Mutations in a nanobody directed at the acetolactate synthase small subunit

An arginine on a loop, directly after a helical phenylalanine, marks the mostly helical site studied here on the acetolactate synthase small subunit of Paenibacillus whitsoniae. All structures and effects on binding are a prediction model's presumably reasonable estimates, and none is measured.

The target sequence, possibly one domain of the protein, is: MKYEPESAITQLILDKALLIKIRLESAKRAEIQSLIDTFRCSVIDVGPSSIIVQIVGNSEKNDAFLQLIRSYGILEVTRTGETAMNRG

The starting nanobody is: QVQLQESGGGSVQAGGSLRLSCVASGSVSSIHKMDWYRQAPGKQRELVAGISSGGTTNYGDFVKGRFTISRDNAKNTVYLQMDSLKPEDTAVYYCAAIEASRDKPPKLYWGHGTQVTVSS

Computed backbone of the complex, before any changes:
């Protein structure tokens, strides 16, 4: 049974996991890697001309990352689902 | 909240130099990285240079040693020294800050931009 907590200050963590395939030109490799590191993405696959990363975060984080990588070429985006948990 | 203010833009002849400044204010203690981006008419915004709180720098591939990013932590200011300017460098230059900490996911802030115009 779920209760609405009358006195709790509930902070909801709502994250999306995205898989993003990014075009990877050799000249742009360092720029893209810097963004991957800054946004704490997981590298899933490195191909000869693309890189697949997973980013997990709220809409603000994920949209900021997408905004910054757009000029390199976004080849595919797949959402793996939303997760939510109260802060505790 | 972080506020960013650019300055130092203007008009210059090809081959000339400009120095851009970006001052960060507000909640500056958790800024992880400060970057310069630029956007020319009809083009997408692109990375020019970035510097992390630890001092690590990175540059867009077109820079080819012509620009140097640096920072003054006491003033919460980053600088972009732009030398050997070309007409292709004409754009609005934007300061960006990425706030991140152990307890905060990355958050991106933009300045209002400063115009750089390079005449042939």
């Amino acid at each position: 049974m779920k209760y609405e907590p009358e006195s709790a200050i509930t902070q909801l963590i709502l994250d999306k996991a995205l898989l993003i395939k990014i075009r990877l030109e050799s000249a742009k490799r360092a720029e893209i890697q810097s963004l991957i590191d800054t946004f704490r993405c997981s590298v899933i696959d490195v191909g000869p001309s693309s890189i697949i990363v997973q980013i997990v975060g709220n809409s603000e984080k994920n949209d900021a990352f997408l905004q910054l990588i757009r000029s390199y070429g976004i080849l595919e985006v797949t959402r793996t689902g939303e997760t939510a948990m109260n802060r505790g | 909240q972080v506020q960013l203010q650019e300055s130092g833009g203007g008009s210059v002849q090809a081959g000339g130099s400009l120095r851009l400044s970006c001052v960060a204010s507000g909640s500056v203690s958790s800024i992880h990285k400060m970057d310069w981006y630029r956007q020319a008419p009809g083009k997408q915004r692109e990375l020019v240079a970035g510097i992390s709180s630890g001092g690590t720098t990175n540059y867009g591939d077109f820079v080819k040693g012509r620009f140097t990013i640096s920072r003054d932590n006491a003033k919460n200011t980053v600088y972009l020294q732009m030398d050997s300017l070309k007409p292709e460098d004409t754009a609005v230059y934007y300061c960006a800050a990425i706030e991140a900490s152990r307890d905060k996911p990355p958050k991106l802030y933009w300045g209002h931009g400063t115009q750089v115009t390079v005449s042939s």

Numbering is sequential along each chain and follows no antibody scheme. The binder's third variable loop, CDR3, lies against target residues including Phe39, Arg40, Glu60 and Leu68, while its framework reaches Glu31, Gln67, Leu68 and Ser71, among others. Each candidate is made from and compared with the reference, the best design so far, initially the starting nanobody.

The first candidate changes binder leucine 108 to isoleucine. This CDR3 leucine rests against target Ala64 and Leu68. With the mutation adopted, the nanobody is predicted to bind much more loosely. No reliable pose emerges. Isoleucine has the same size and hydrophobicity but branches nearer the backbone, which suggests that shape matters on this helical face.

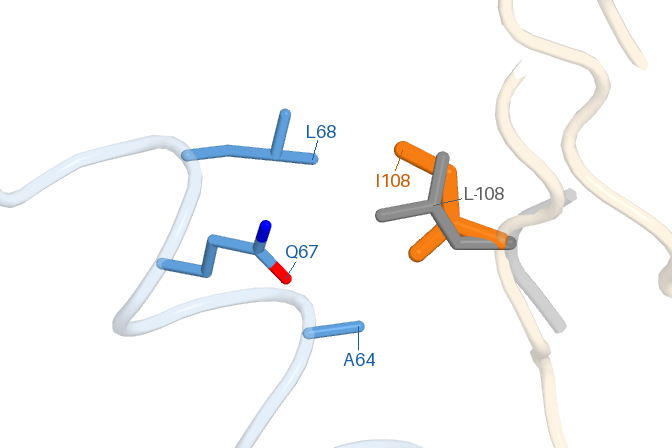
Leucine 108 to isoleucine is shown with the old side chain in gray, the new one in orange, and target Ala64, Gln67 and Leu68 in blue. Dashes in these pictures mark polar contacts in a single prediction; the text goes by what most predictions agree on, which may be fewer bonds.

The next candidate changes asparagine 58 to lysine, proline 106 to aspartate and lysine 107 to tyrosine. Binder Asn58, in CDR2, grazes target Glu31 and Ser34. In CDR3, Pro106 lies against target Phe39 and Lys61, and Lys107 forms a salt bridge with target Glu60. The combination seems to hurt predicted binding badly. The binder cannot be placed with confidence. Loss of the salt bridge may contribute, but the three effects cannot be separated.

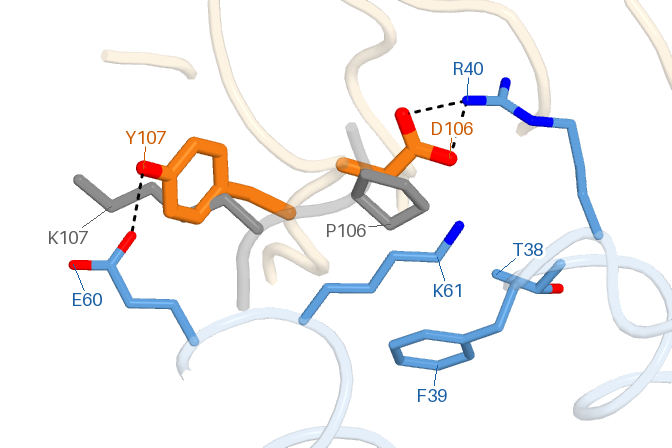
Proline 106 to aspartate and lysine 107 to tyrosine appear with target Phe39, Arg40, Glu60 and Lys61.

Mutating leucine 108 to glycine removes the side chain that meets target Ala64 and Leu68. Binding is expected to fall far below that of the reference. The pose is uncertain, plausibly because glycine leaves the hydrophobic patch uncovered and makes the loop more flexible.

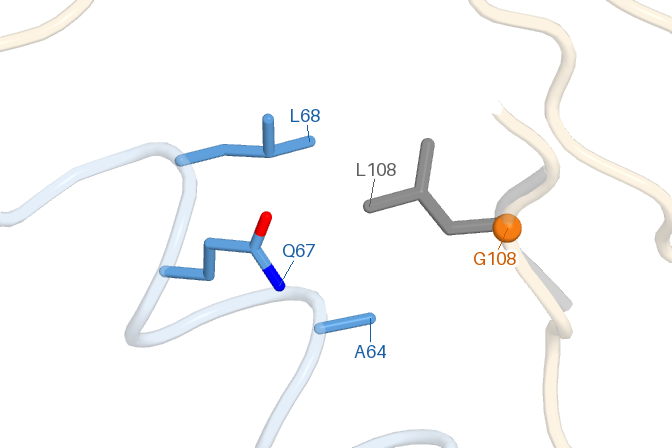
Leucine 108 to glycine is overlaid on the reference pose beside target Ala64, Gln67 and Leu68.

Lysine 107 to histidine replaces the binder's salt-bridge partner for target Glu60. The predicted consequence is weakened binding. No dependable pose results. Histidine is shorter and mostly neutral, so it probably pairs less well with the glutamate.

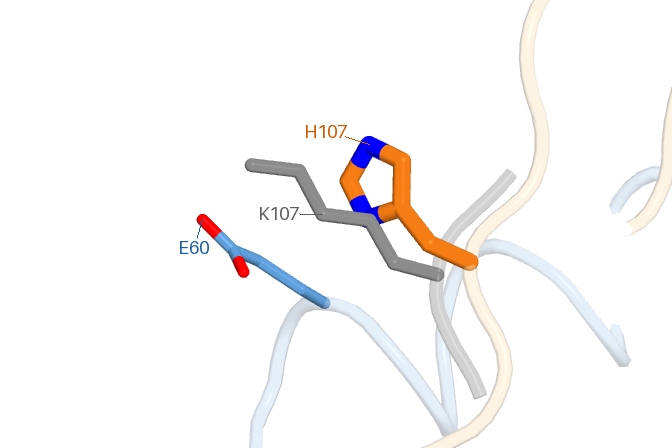
Lysine 107 to histidine is drawn with target Glu60.

Three CDR3 mutations come together: isoleucine 98 to tyrosine, proline 105 to methionine and leucine 108 to phenylalanine. Ile98 contacts target Thr38 and Phe39, Pro105 skims target Asn58 and Lys61, and Leu108 covers target Ala64 and Leu68. Once these are adopted, the modelled binder holds the target far more loosely. Its position is unresolved. Three larger side chains may crowd the interface, though none can be blamed individually.

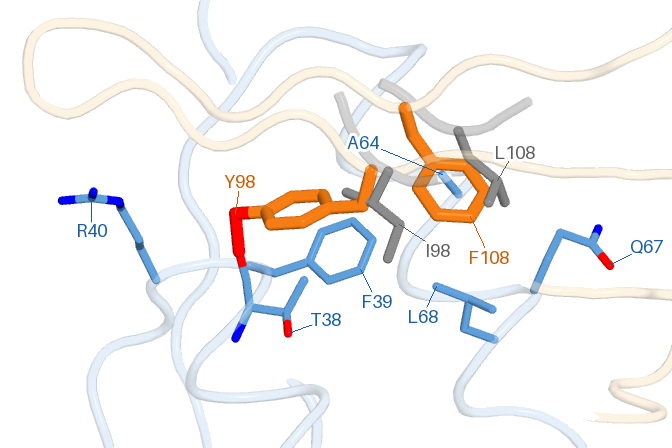
Isoleucine 98 to tyrosine and leucine 108 to phenylalanine appear with target Thr38, Phe39, Ala64 and Leu68.

Alanine 100 to serine adds a hydroxyl to a CDR3 residue in marginal contact with target Arg40. The change seems to help predicted binding greatly, and this candidate becomes the reference. Ser100 itself only brushes target Thr38. Elsewhere, binder Asn58 gains packing and a hydrogen bond with target Glu31, and binder Leu47 exchanges its contact with Glu31 for a backbone hydrogen bond with target Ser71. Binder Gln44 and Asp61 lose their packing against target Ser71 and Ala27, respectively. The serine's own contacts do not explain the gain, which may reflect a resettling of the interface.

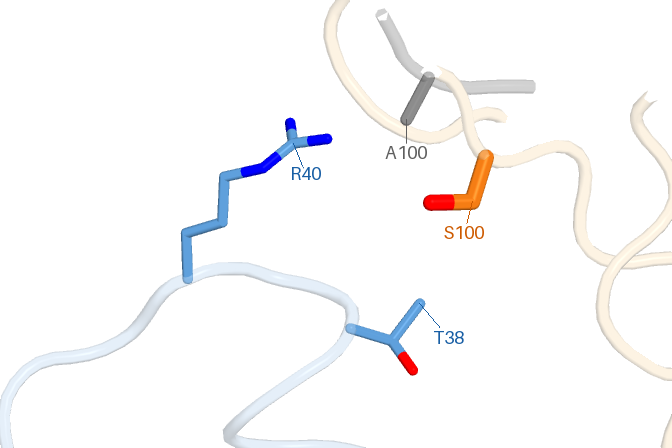
Alanine 100 to serine is shown near target Thr38 and Arg40.

With Ser100 carried forward, lysine 107 to arginine alters the positive group facing target Glu60. Binding is expected to decrease relative to the reference. Arginine keeps both the packing and the salt bridge, so the local contacts offer no explanation. The cost may lie elsewhere, since binder Leu47 and Asn58 lose their recently gained hydrogen bonds.

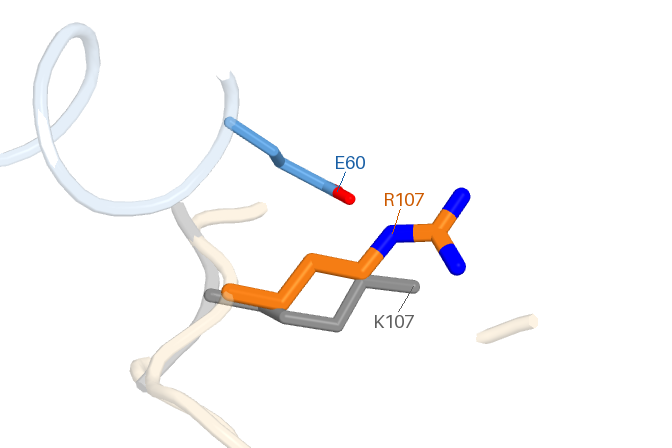
Lysine 107 to arginine is shown beside target Glu60.

Proline 106 to histidine replaces a rigid ring that now sits against target Thr38, Phe39 and Lys61. The computed consequence is weaker binding. Histidine still contacts Phe39 and Lys61 and hydrogen-bonds to the Thr38 backbone, but the pose shifts. Binder Asn58 moves its hydrogen bond from target Glu31 to Ser34, and binder Leu47 loses its bond with target Ser71. The rearrangement may cost more than the new bonds return.

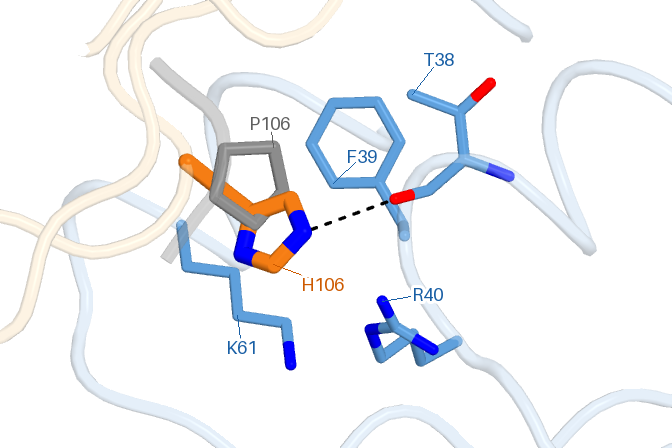
Proline 106 to histidine appears with target Thr38, Phe39, Arg40 and Lys61.

Another candidate combines serine 30 to asparagine, serine 52 to asparagine and lysine 107 to arginine. The serines, in CDR1 and CDR2, have no lasting contact with the target, while Lys107 pairs with target Glu60. With all three adopted, the nanobody is predicted to bind about as before, and the reference stands. Neither asparagine engages the target, Arg107 retains the salt bridge, and binder Gln44 gains contact with target Arg70. The hydrogen bonds of binder Leu47 and Asn58 survive, suggesting that the arginine's effect depends on context.

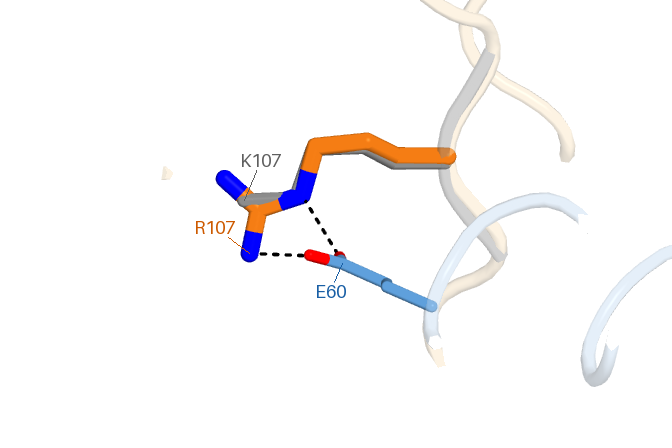
The lysine 107 to arginine mutation of this candidate is drawn with target Glu60.

Lysine 33 to arginine and proline 106 to glutamate are next combined with lysine 107 to arginine. Lys33, in CDR1, makes no consistent contact, Pro106 meets target Thr38, Phe39 and Lys61, and Lys107 pairs with target Glu60. The set seems to help predicted binding greatly, and all three mutations join Ser100 in the reference.

Arg33 hydrogen-bonds to target Ser34, including its backbone, and to Thr38, against which it also packs. Glu106 lies against target Phe39 and Arg40 and forms salt bridges with Arg40 and Lys61, while Arg107 keeps its bridge to Glu60. The arginine's reach at 33 and the matched charge at 106 plausibly outweigh hydrogen bonds lost at binder Leu47, Asn58 and Tyr59, although no single mutation can be credited.

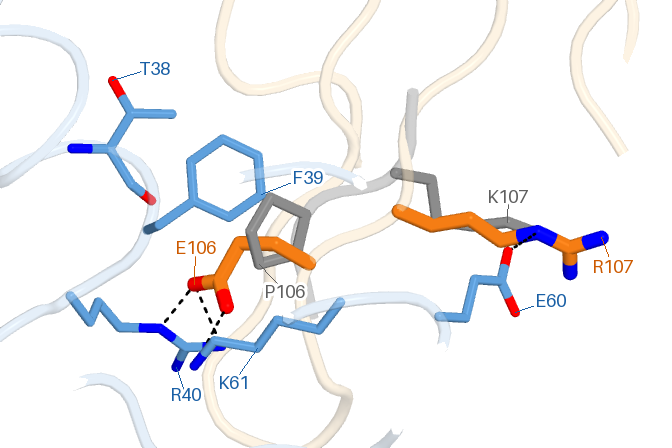
Proline 106 to glutamate and lysine 107 to arginine appear with target Phe39, Arg40, Glu60 and Lys61.

Leucine 108 to phenylalanine, now tested alone, enlarges the residue lying on target Ala64 and Leu68. Binding is expected to drop sharply relative to the reference. No trustworthy pose is found, and the rigid ring may be too bulky for the space that leucine fills.

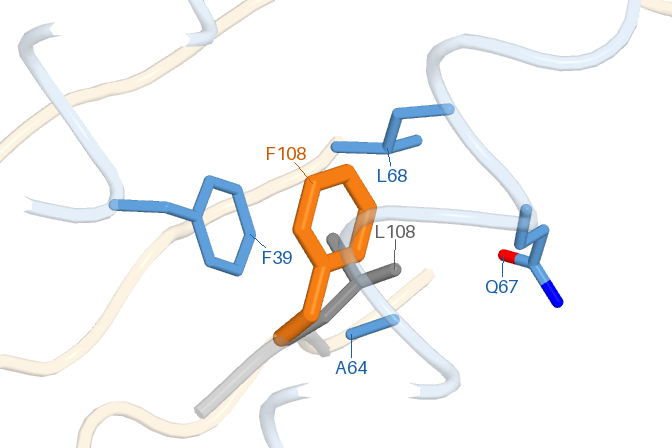
Leucine 108 to phenylalanine is overlaid on the reference pose with target Phe39, Ala64, Gln67 and Leu68.

Leucine 108 to glutamine puts an amide at the same contact with target Ala64 and Leu68. The predicted consequence is greatly weakened binding. The binder has no well-defined placement. A polar group would probably give up water here without finding hydrogen-bond partners in these nonpolar side chains.

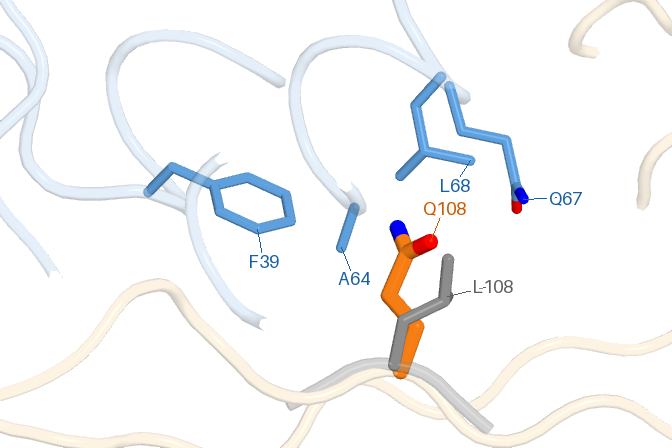
Leucine 108 to glutamine is superimposed on the reference pose with target Phe39, Ala64, Gln67 and Leu68.

A further candidate changes histidine 32 to glutamine, arginine 33 to phenylalanine and serine 101 to glycine. His32 touches target Thr38, Arg33 bonds to target Ser34 and Thr38, and Ser101 shares a backbone hydrogen bond with target Arg40. With these adopted, the nanobody is predicted to bind far more loosely. Its new contacts cannot be assigned reliably. Phenylalanine cannot supply the arginine's hydrogen bonds and glycine may loosen CDR3, but any of the three could contribute.

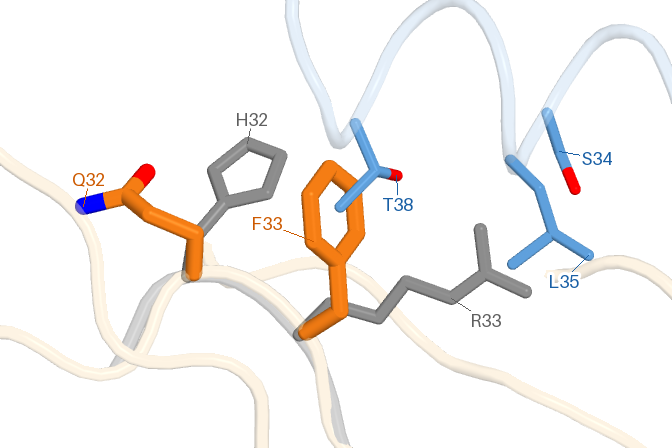
Arginine 33 to phenylalanine and histidine 32 to glutamine are overlaid on the reference pose near target Ser34, Leu35 and Thr38.

Tyrosine 59 to histidine, arginine 102 to glutamine and glutamate 106 to leucine are tested together. Tyr59 and Arg102 lightly touch target Glu31 and Arg40, respectively, while Glu106 bridges target Arg40 and Lys61. The changes seem to hurt predicted binding. His59 remains marginal and Gln102 has no steady contact. Leu106 packs against target Phe39 and Lys61 but cannot form salt bridges, and binder Ser101 and Lys104 lose their backbone hydrogen bonds with Arg40. A poorer hold on that target arginine is a likely cause, though no mutation is isolated.

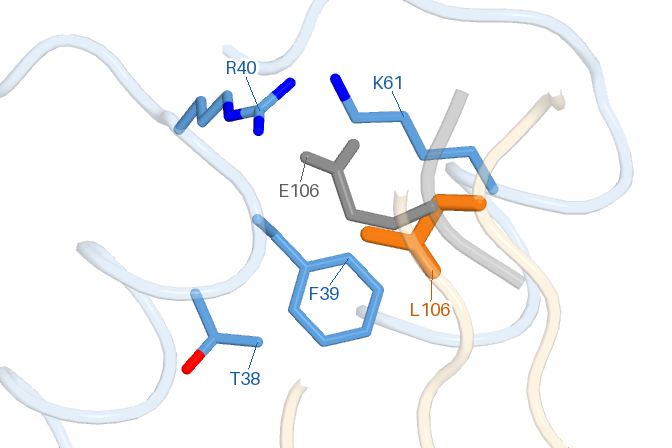
Glutamate 106 to leucine is shown with target Thr38, Phe39, Arg40 and Lys61.

Arginine 33 to phenylalanine is also combined with threonine 57 to proline and glutamate 106 to proline. Arg33 engages target Ser34 and Thr38, Thr57 in CDR2 has no stable contact, and Glu106 pairs with target Arg40 and Lys61. Binding is expected to decrease steeply from the reference. No convincing pose emerges. Removing both sets of polar contacts could account for this, and proline at 57 might also strain CDR2.

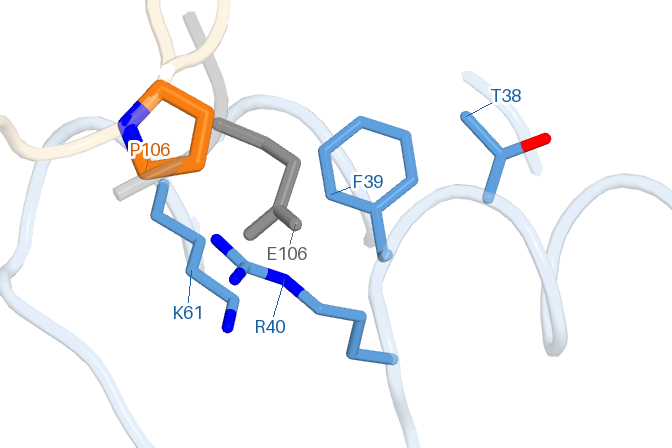
Glutamate 106 to proline is laid over the reference pose with target Thr38, Phe39, Arg40 and Lys61.

Arginine 33 to proline changes only the residue that hydrogen-bonds to target Ser34 and Thr38. The computed consequence is much weaker binding. The pose is again uncertain. This fits an important role for Arg33, although proline may distort the backbone as well as remove the bonds.

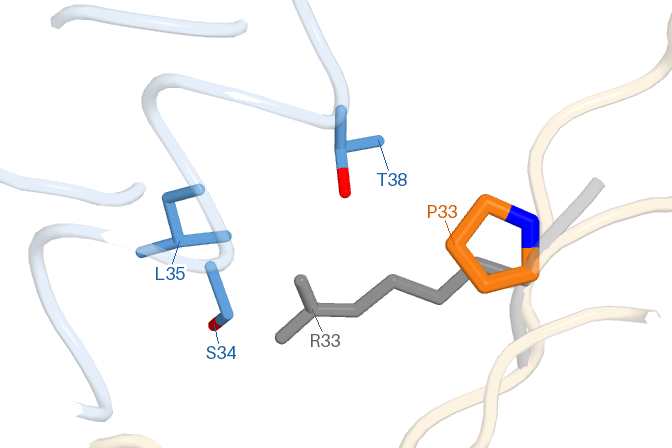
Arginine 33 to proline is overlaid on the reference pose beside target Ser34, Leu35 and Thr38.

The best design overall carries lysine 33 to arginine, alanine 100 to serine, proline 106 to glutamate and lysine 107 to arginine. It is predicted to bind far better than the starting nanobody, with a confidently modelled interface.

Its sequence is: QVQLQESGGGSVQAGGSLRLSCVASGSVSSIHRMDWYRQAPGKQRELVAGISSGGTTNYGDFVKGRFTISRDNAKNTVYLQMDSLKPEDTAVYYCAAIESSRDKPERLYWGHGTQVTVSS

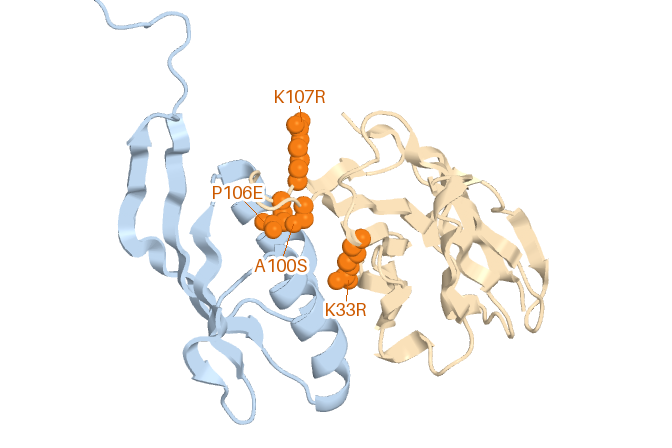
The whole final complex is shown with the target in pale blue, the binder in pale orange, and side chains that differ from the start as orange spheres.

The predictions favor a binder with a closely fitted hydrophobic contact flanked by complementary polar groups. Binder Leu108 covers target Ala64 and Leu68, with framework Tyr37 and Trp110 also meeting Leu68, while binder Ile98 covers target Thr38 and Phe39. Leucine is strongly preferred at 108 over the smaller, bulkier, polar and differently branched replacements tried. Position 107 favors a positive charge opposite target Glu60, with no evidence that arginine itself improves on lysine. Serine is favored over alanine at 100, apparently for indirect reasons.

The predictions also favor a long hydrogen-bond donor at 33, reaching target Ser34 and Thr38, together with glutamate at 106, pairing with target Arg40 and Lys61. An acid at 106 is no guarantee, since aspartate there belongs to a combination that fares badly. The changes to avoid are replacing Leu108, removing the charge at 107, placing histidine at 106, and exchanging Arg33 or Glu106 for nonpolar residues, although the evidence on Glu106 comes only from combined mutations.